Side-chain edits in a minibinder against a Haloarculaceae antioxidant-domain protein

An isoleucine on a loop, flanked by an aspartate and an arginine, stands out as a greasy spot in a highly charged site. It belongs to the target, an alkyl hydroperoxide reductase subunit C/thiol specific antioxidant domain-containing protein from Haloarculaceae.

The target sequence, possibly one domain of the protein: MTDTTTGSDRYFDFELDNVGAGSATLTSERLAADHDYVLAVLLRNHYCPLCRDLVSRLADHYGEFATRGTAVVPVLPDIRERALVWHRRYELPFPMLADPTDDGVDDDRRDVPPDEFDAFAPFQRTIPSLPGVVLFECVEDRLRIVSRHGGPKPQDVPTIDALVDRIDVHRDDGTVDVGDGVRADG

The starting minibinder, 88 residues long: SSKEAKQELRELAAKLLAGGGSISRGALKKLQEIMKRMSLEDLQELVQEFAARIAELQAAGNPEDDDEIEFNELMKAIVISFIQENFN

The binder meets the target's I79 and the helix after it with its own helix 2, helix 4 and a loop. Each variant is compared with the template, the best design up to that point. All structures and outcomes here are computed, and none has been confirmed by experiment.

1. What does D67->E do in the binder's helix 4, where the aspartate only grazes the target's Y47? Predicted binding is about the same, and the template stays. The longer glutamate rests against Y47, while the binder's E70 loses its salt bridge to the target's R82, so gain and loss may cancel.

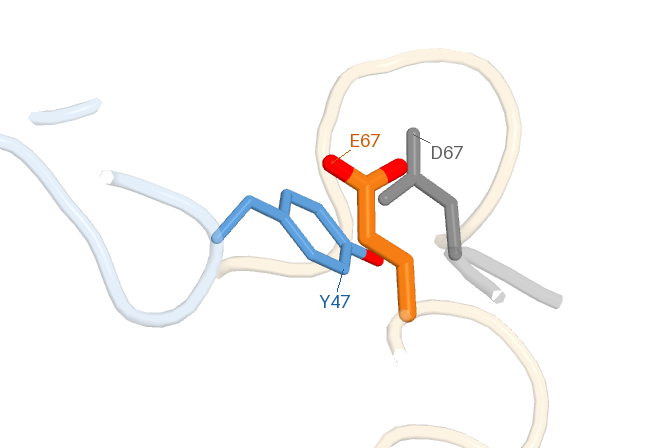
D67->E beside the target's Y47, with the old side chain in gray, the new one in orange and the target in blue. Only one of the repeated predictions is pictured each time, with dashes for its possible hydrogen bonds; the description keeps to bonds found in a majority of the models.

2. Does L16->I matter in helix 1, where the leucine has no lasting contact with the target? The variant is predicted to bind about as tightly as the template and is not kept. Isoleucine makes no steady contact either, and a few shifts elsewhere in the interface seem to balance out.

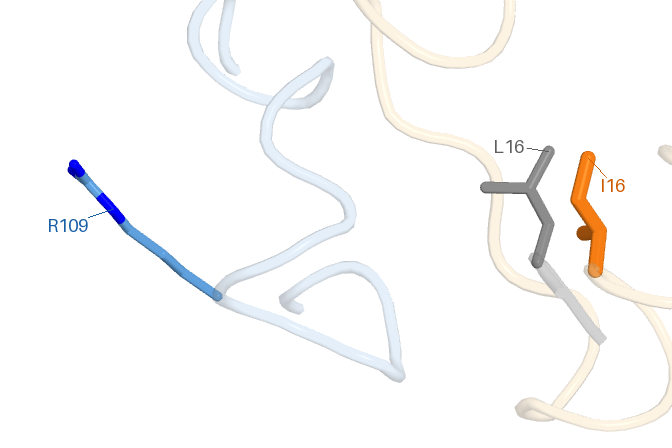
L16->I, shown with the target's R109.

3. How does K15->A/E70->R fare? K15 in helix 1 brushes the target's R109, while E70 in helix 4 lies against its H46 and R89 and forms salt bridges with R82 and R89. Predicted binding is much weaker, and both edits are dropped. The variant cannot be placed reliably on the target. An arginine facing two arginines is the likely cause, although the pairing leaves each edit's share open.

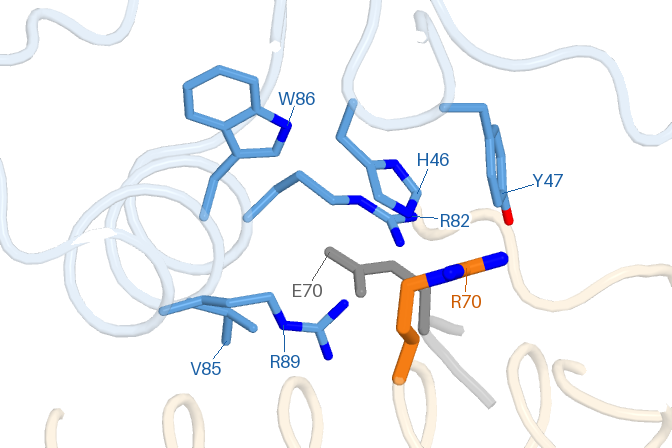
E70->R among the target's H46, Y47, R82, V85, W86 and R89.

4. What follows from L74->Q, at a helix 4 leucine that leans on the target's I79, E81 and R82? This variant is predicted to bind much more weakly and is set aside. No dependable arrangement of the complex emerges. Leucine probably covers I79 and the carbon stems of the charged residues, where a polar amide would shed water without finding good hydrogen bond partners.

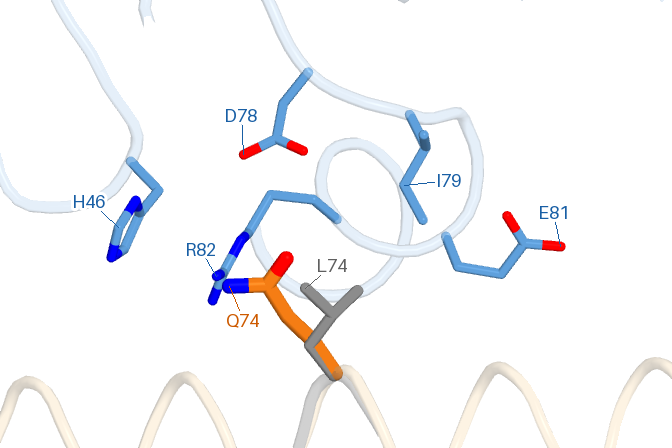
L74->Q laid onto the earlier design's pose, near the target's I79, E81 and R82.

5. What is the effect of S24->M/E85->Y? The binder's loop residue S24 skims the target's I79, P100, T101 and D103, and E85 in helix 4 forms a salt bridge with its R80. Predicted binding hardly changes, so the template stands. Methionine settles against the target's D78, P100, T101 and D103, whereas tyrosine finds no steady partner. The added packing may offset the lost bridge, or neither may matter much.

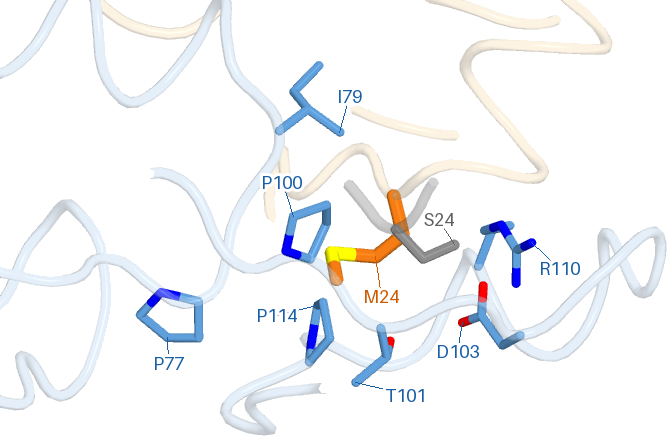
S24->M with target residues including I79, P100, T101 and D103.

6. How does the binder respond to K29->R/L74->V? K29 in helix 2 has no regular partner, while L74 sits on the target's I79, E81 and R82. Predicted binding is much stronger, and this variant becomes the template. R29 pairs with the target's D102, and V74 contacts its E81, R82 and V85. The binder's L12 and L16 also meet the target's V105. A smaller hydrophobic side chain may let the binder seat differently while arginine adds charge attraction, but neither edit can be credited alone.

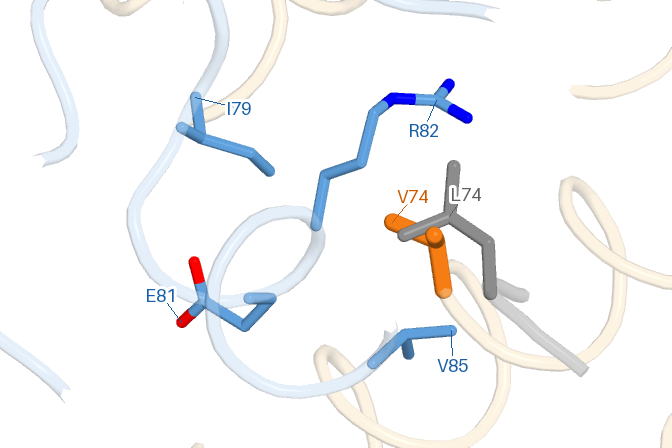
L74->V facing the target's I79, E81, R82 and V85.

7. What happens with E70->N, given that the glutamate forms salt bridges with the target's R82 and R89? The variant is predicted to bind more weakly, so E70 stays. Asparagine touches the target's H46 and hydrogen bonds to R82, but makes neither bridge. A short neutral amide seems a poor substitute for a negative charge among these arginines, which also fits variant 3.

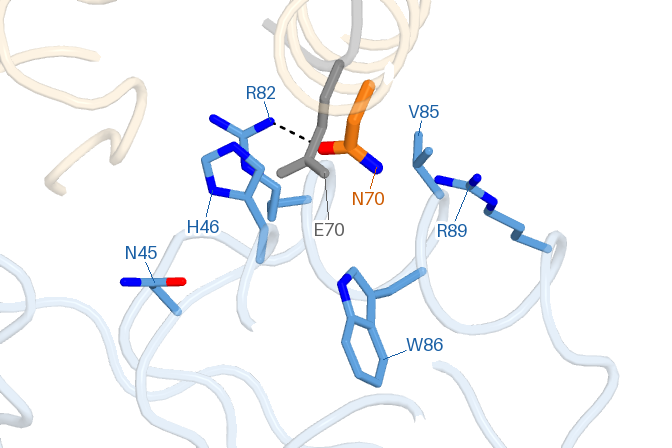
E70->N with the target's N45, H46, R82, V85, W86 and R89.

8. Where does R29->Q lead, when the arginine holds a salt bridge to the target's D102? Predicted binding is stronger, and Q29 enters the template. Glutamine has no steady contact with the target, so its contacts do not explain the gain. One possibility is that the binder's R25 and R29, a helical turn apart, crowd the same aspartate, and removing one eases their repulsion.

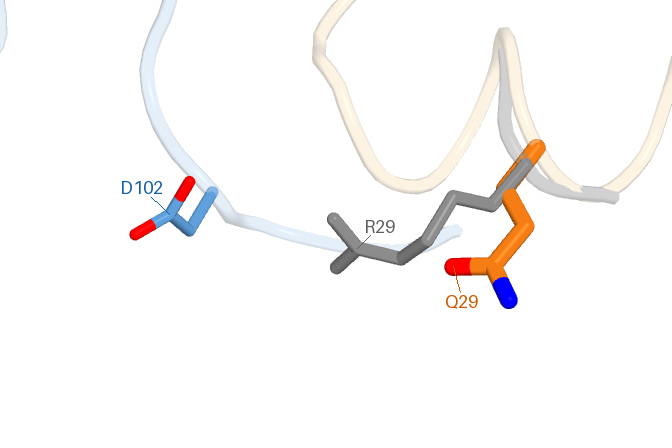
R29->Q next to the target's D102.

9. What comes of L28->F in helix 2, where leucine rests on the target's I79? Predicted binding is weaker, and the template keeps L28. Phenylalanine still touches I79 and also reaches the target's E81. The extra contact does not help, perhaps because a rigid ring fits awkwardly where the binder's helix 4 already meets those same residues.

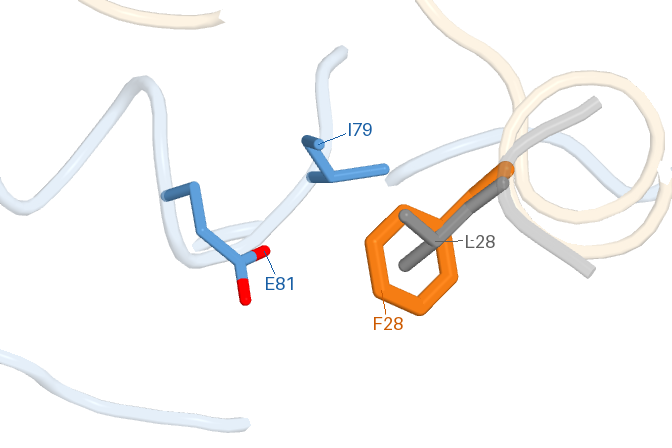
L28->F against the target's I79 and E81.

10. How does L28->M/E73->V compare? L28 contacts the target's I79, and E73 in helix 4 lies on its V85 while pairing with R89. The variant is predicted to bind much more weakly and is not carried forward. Its position on the target is too uncertain to assign contacts. Losing an acid beside R89 and putting a beta-branched residue in a helix could both hurt, though the methionine may contribute too.

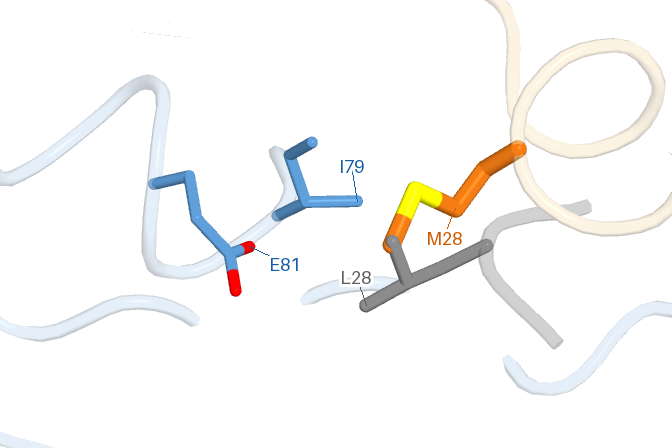
L28->M near the target's I79 and E81.

11. What does R25->M change in helix 2? The arginine lies along the target's P100 and D102, hydrogen bonds to the backbone of P100 and T101, and forms salt bridges with D102 and D118. The variant is predicted to bind more tightly and takes over as the template. Methionine keeps only the packing on P100 and D102, while elsewhere the binder's D67 gains a bridge to the target's R52. A slender, uncharged chain may supply the useful packing without the cost of partly burying a charge.

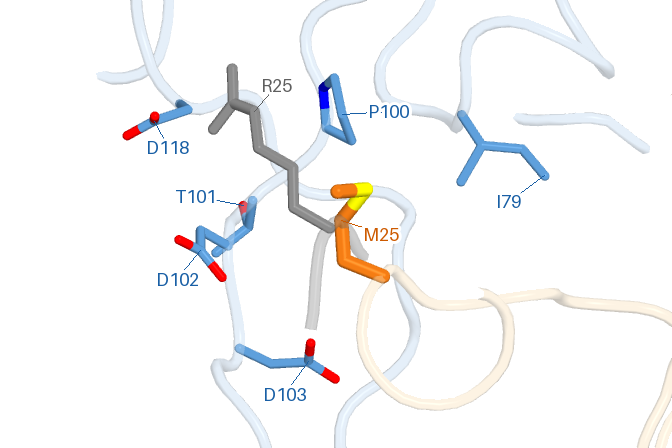
R25->M with the target's I79, P100, T101, D102, D103 and D118.

12. What about Q29->R, which puts arginine back where glutamine has no stable target contact? Predicted binding is stronger, and R29 joins M25 in the template. The arginine now bridges to both D102 and D106 of the target. The contrast with variant 8 suggests that its value depends on its neighbour: with R25 gone, it may engage this acidic loop without competition.

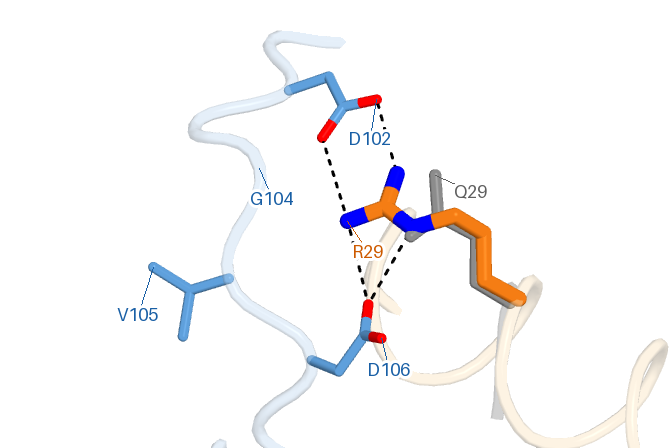
Q29->R beside the target's D102, G104, V105 and D106.

13. How does M25->W play out, where methionine lies against the target's P100 and D102? The variant is predicted to bind more weakly, and M25 remains. Tryptophan touches the target's I79, P100, D103 and P114 and hydrogen bonds to the T101 backbone, but the binder's R29 loses both salt bridges. The bulky ring appears to win its contacts at its neighbour's expense.

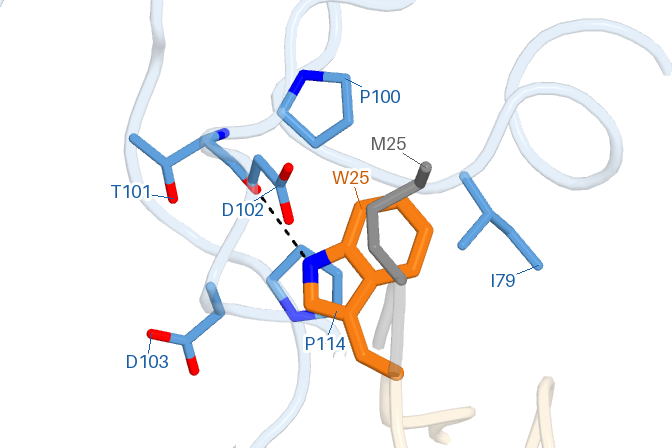
M25->W among the target's I79, P100, T101, D102, D103 and P114.

14. What results from M25->H/D67->Q? M25 covers the target's P100 and D102, and D67 forms a salt bridge with its R52. Predicted binding is weaker, so neither edit is retained. Histidine keeps the contact with D102 but not P100, and glutamine trades the bridge for packing on the target's Y47. Either loss could be responsible.

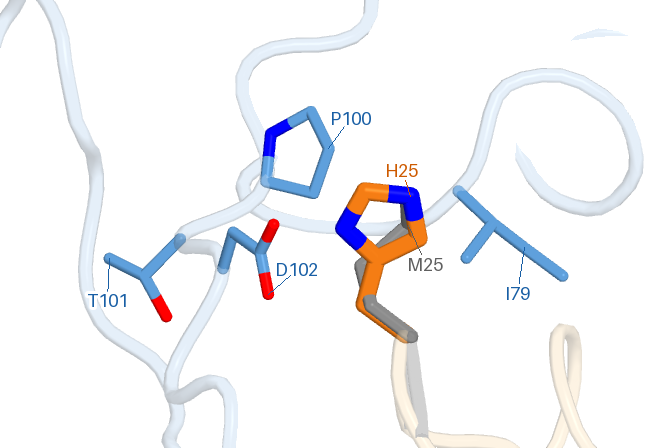
M25->H with the target's I79, P100, T101 and D102.

15. Does R29->K/D67->S make a difference, with R29 paired to the target's D102 and D106, and D67 to its R52? Predicted binding stays roughly level, and the template is unchanged. Lysine holds on to D102, serine has no steady contact, and the binder's K30 comes to rest on D106. The R52 bridge looks dispensable, which points tentatively to histidine as the trouble in variant 14.

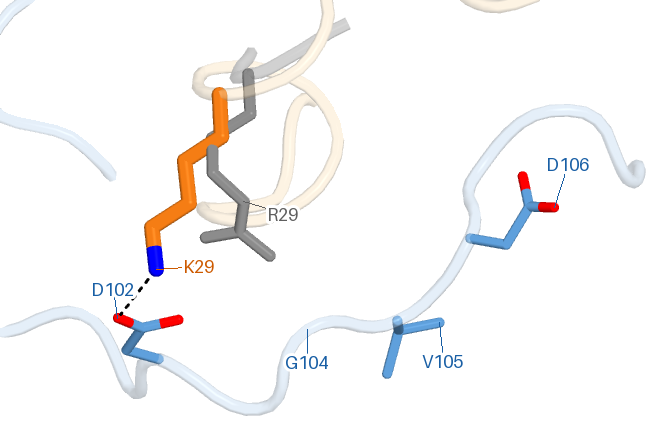
R29->K alongside the target's D102, G104, V105 and D106.

16. What does M25->L bring, in place of the methionine resting on the target's P100 and D102? This variant is predicted to bind much more weakly and is discarded. Leucine keeps both contacts and adds the target's I79, while the binder's R29 loses its bridge to D106. These changes hardly explain so large a drop. Possibly a branched side chain cannot follow the surface as methionine does.

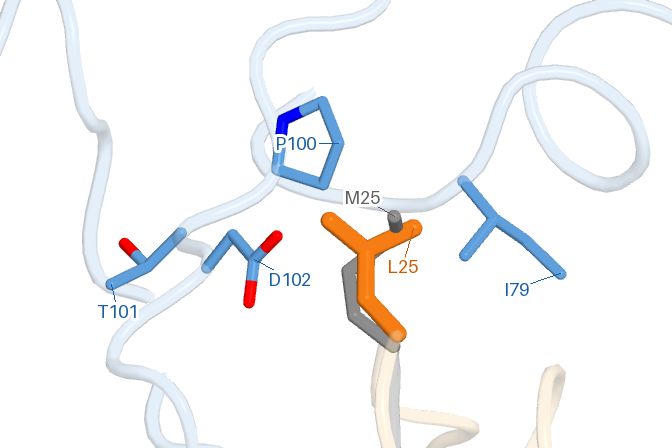
M25->L facing the target's I79, P100, T101 and D102.

17. How does G26->K fare in helix 2, where glycine makes only glancing contact with the target's V105 and D106? Predicted binding is essentially unchanged, and glycine stays. Lysine merely brushes D106, and the binder's R29 loses its bridge to that residue. That loss therefore seems unlikely to account for variant 16 by itself.

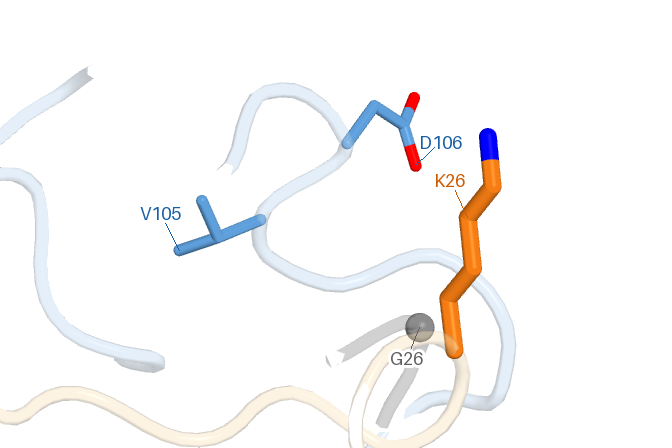
G26->K near the target's V105 and D106.

18. What is the effect of K30->N, at a helix 2 lysine that pairs with the target's D108? The variant is predicted to bind about as tightly as the template, which keeps K30. Asparagine only grazes the target's D106 and D107. The lost bridge probably counts for little, as is common for charge pairs exposed to water.

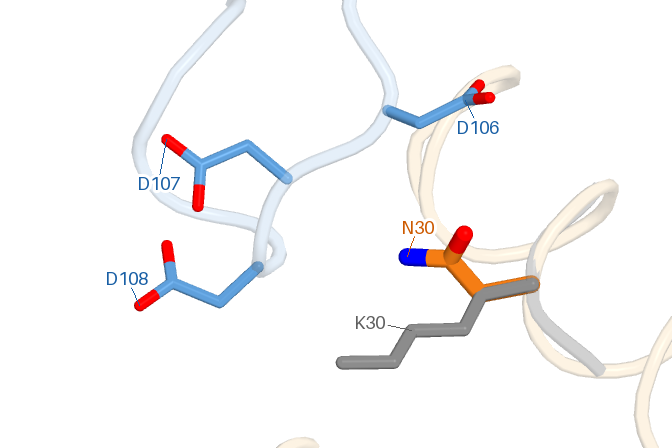
K30->N with the target's D106, D107 and D108.

The best design overall is variant 12, which carries R25->M/K29->R/L74->V relative to the start and is predicted to bind much more tightly, with a confidently modelled interface.

Its sequence: SSKEAKQELRELAAKLLAGGGSISMGALRKLQEIMKRMSLEDLQELVQEFAARIAELQAAGNPEDDDEIEFNEVMKAIVISFIQENFN

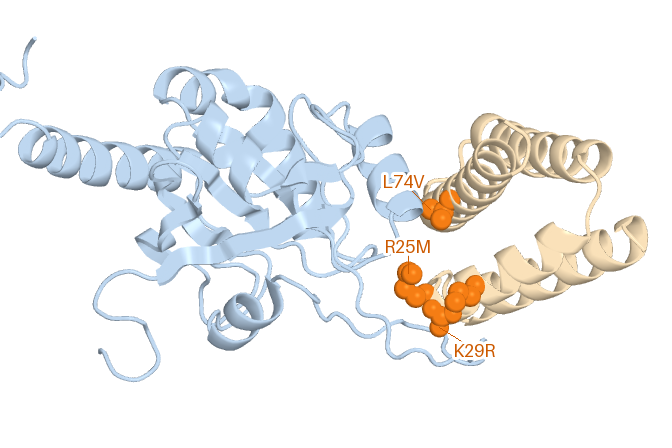
The final complex, with the target in pale blue, the binder in pale orange and the side chains that differ from the start as orange spheres.

The predictions favor a binder that covers the target's I79 and neighbouring helix with modestly sized hydrophobic side chains. The binder's I23, L28 and I78 gather on I79, and V74 meets the target's E81, R82 and V85, although the valine's benefit is seen only together with K29->R. Beside this patch they favor acids at binder position 70 and probably 73, facing the target's arginines. In the final design E70 bridges to R52, R82 and R89, and E73 to R89.

Along the target's acidic loop, the favored pairing is a flexible, unbranched, uncharged methionine at binder position 25 with a positive side chain at 29 that reaches D102. Binder positions 16, 26, 30 and 67 appear more tolerant. The changes to avoid, by these predictions, are removing or reversing the charge at 70, a polar residue at 74, an aromatic ring at 28, a ring or branch at 25, and arginines at both 25 and 29.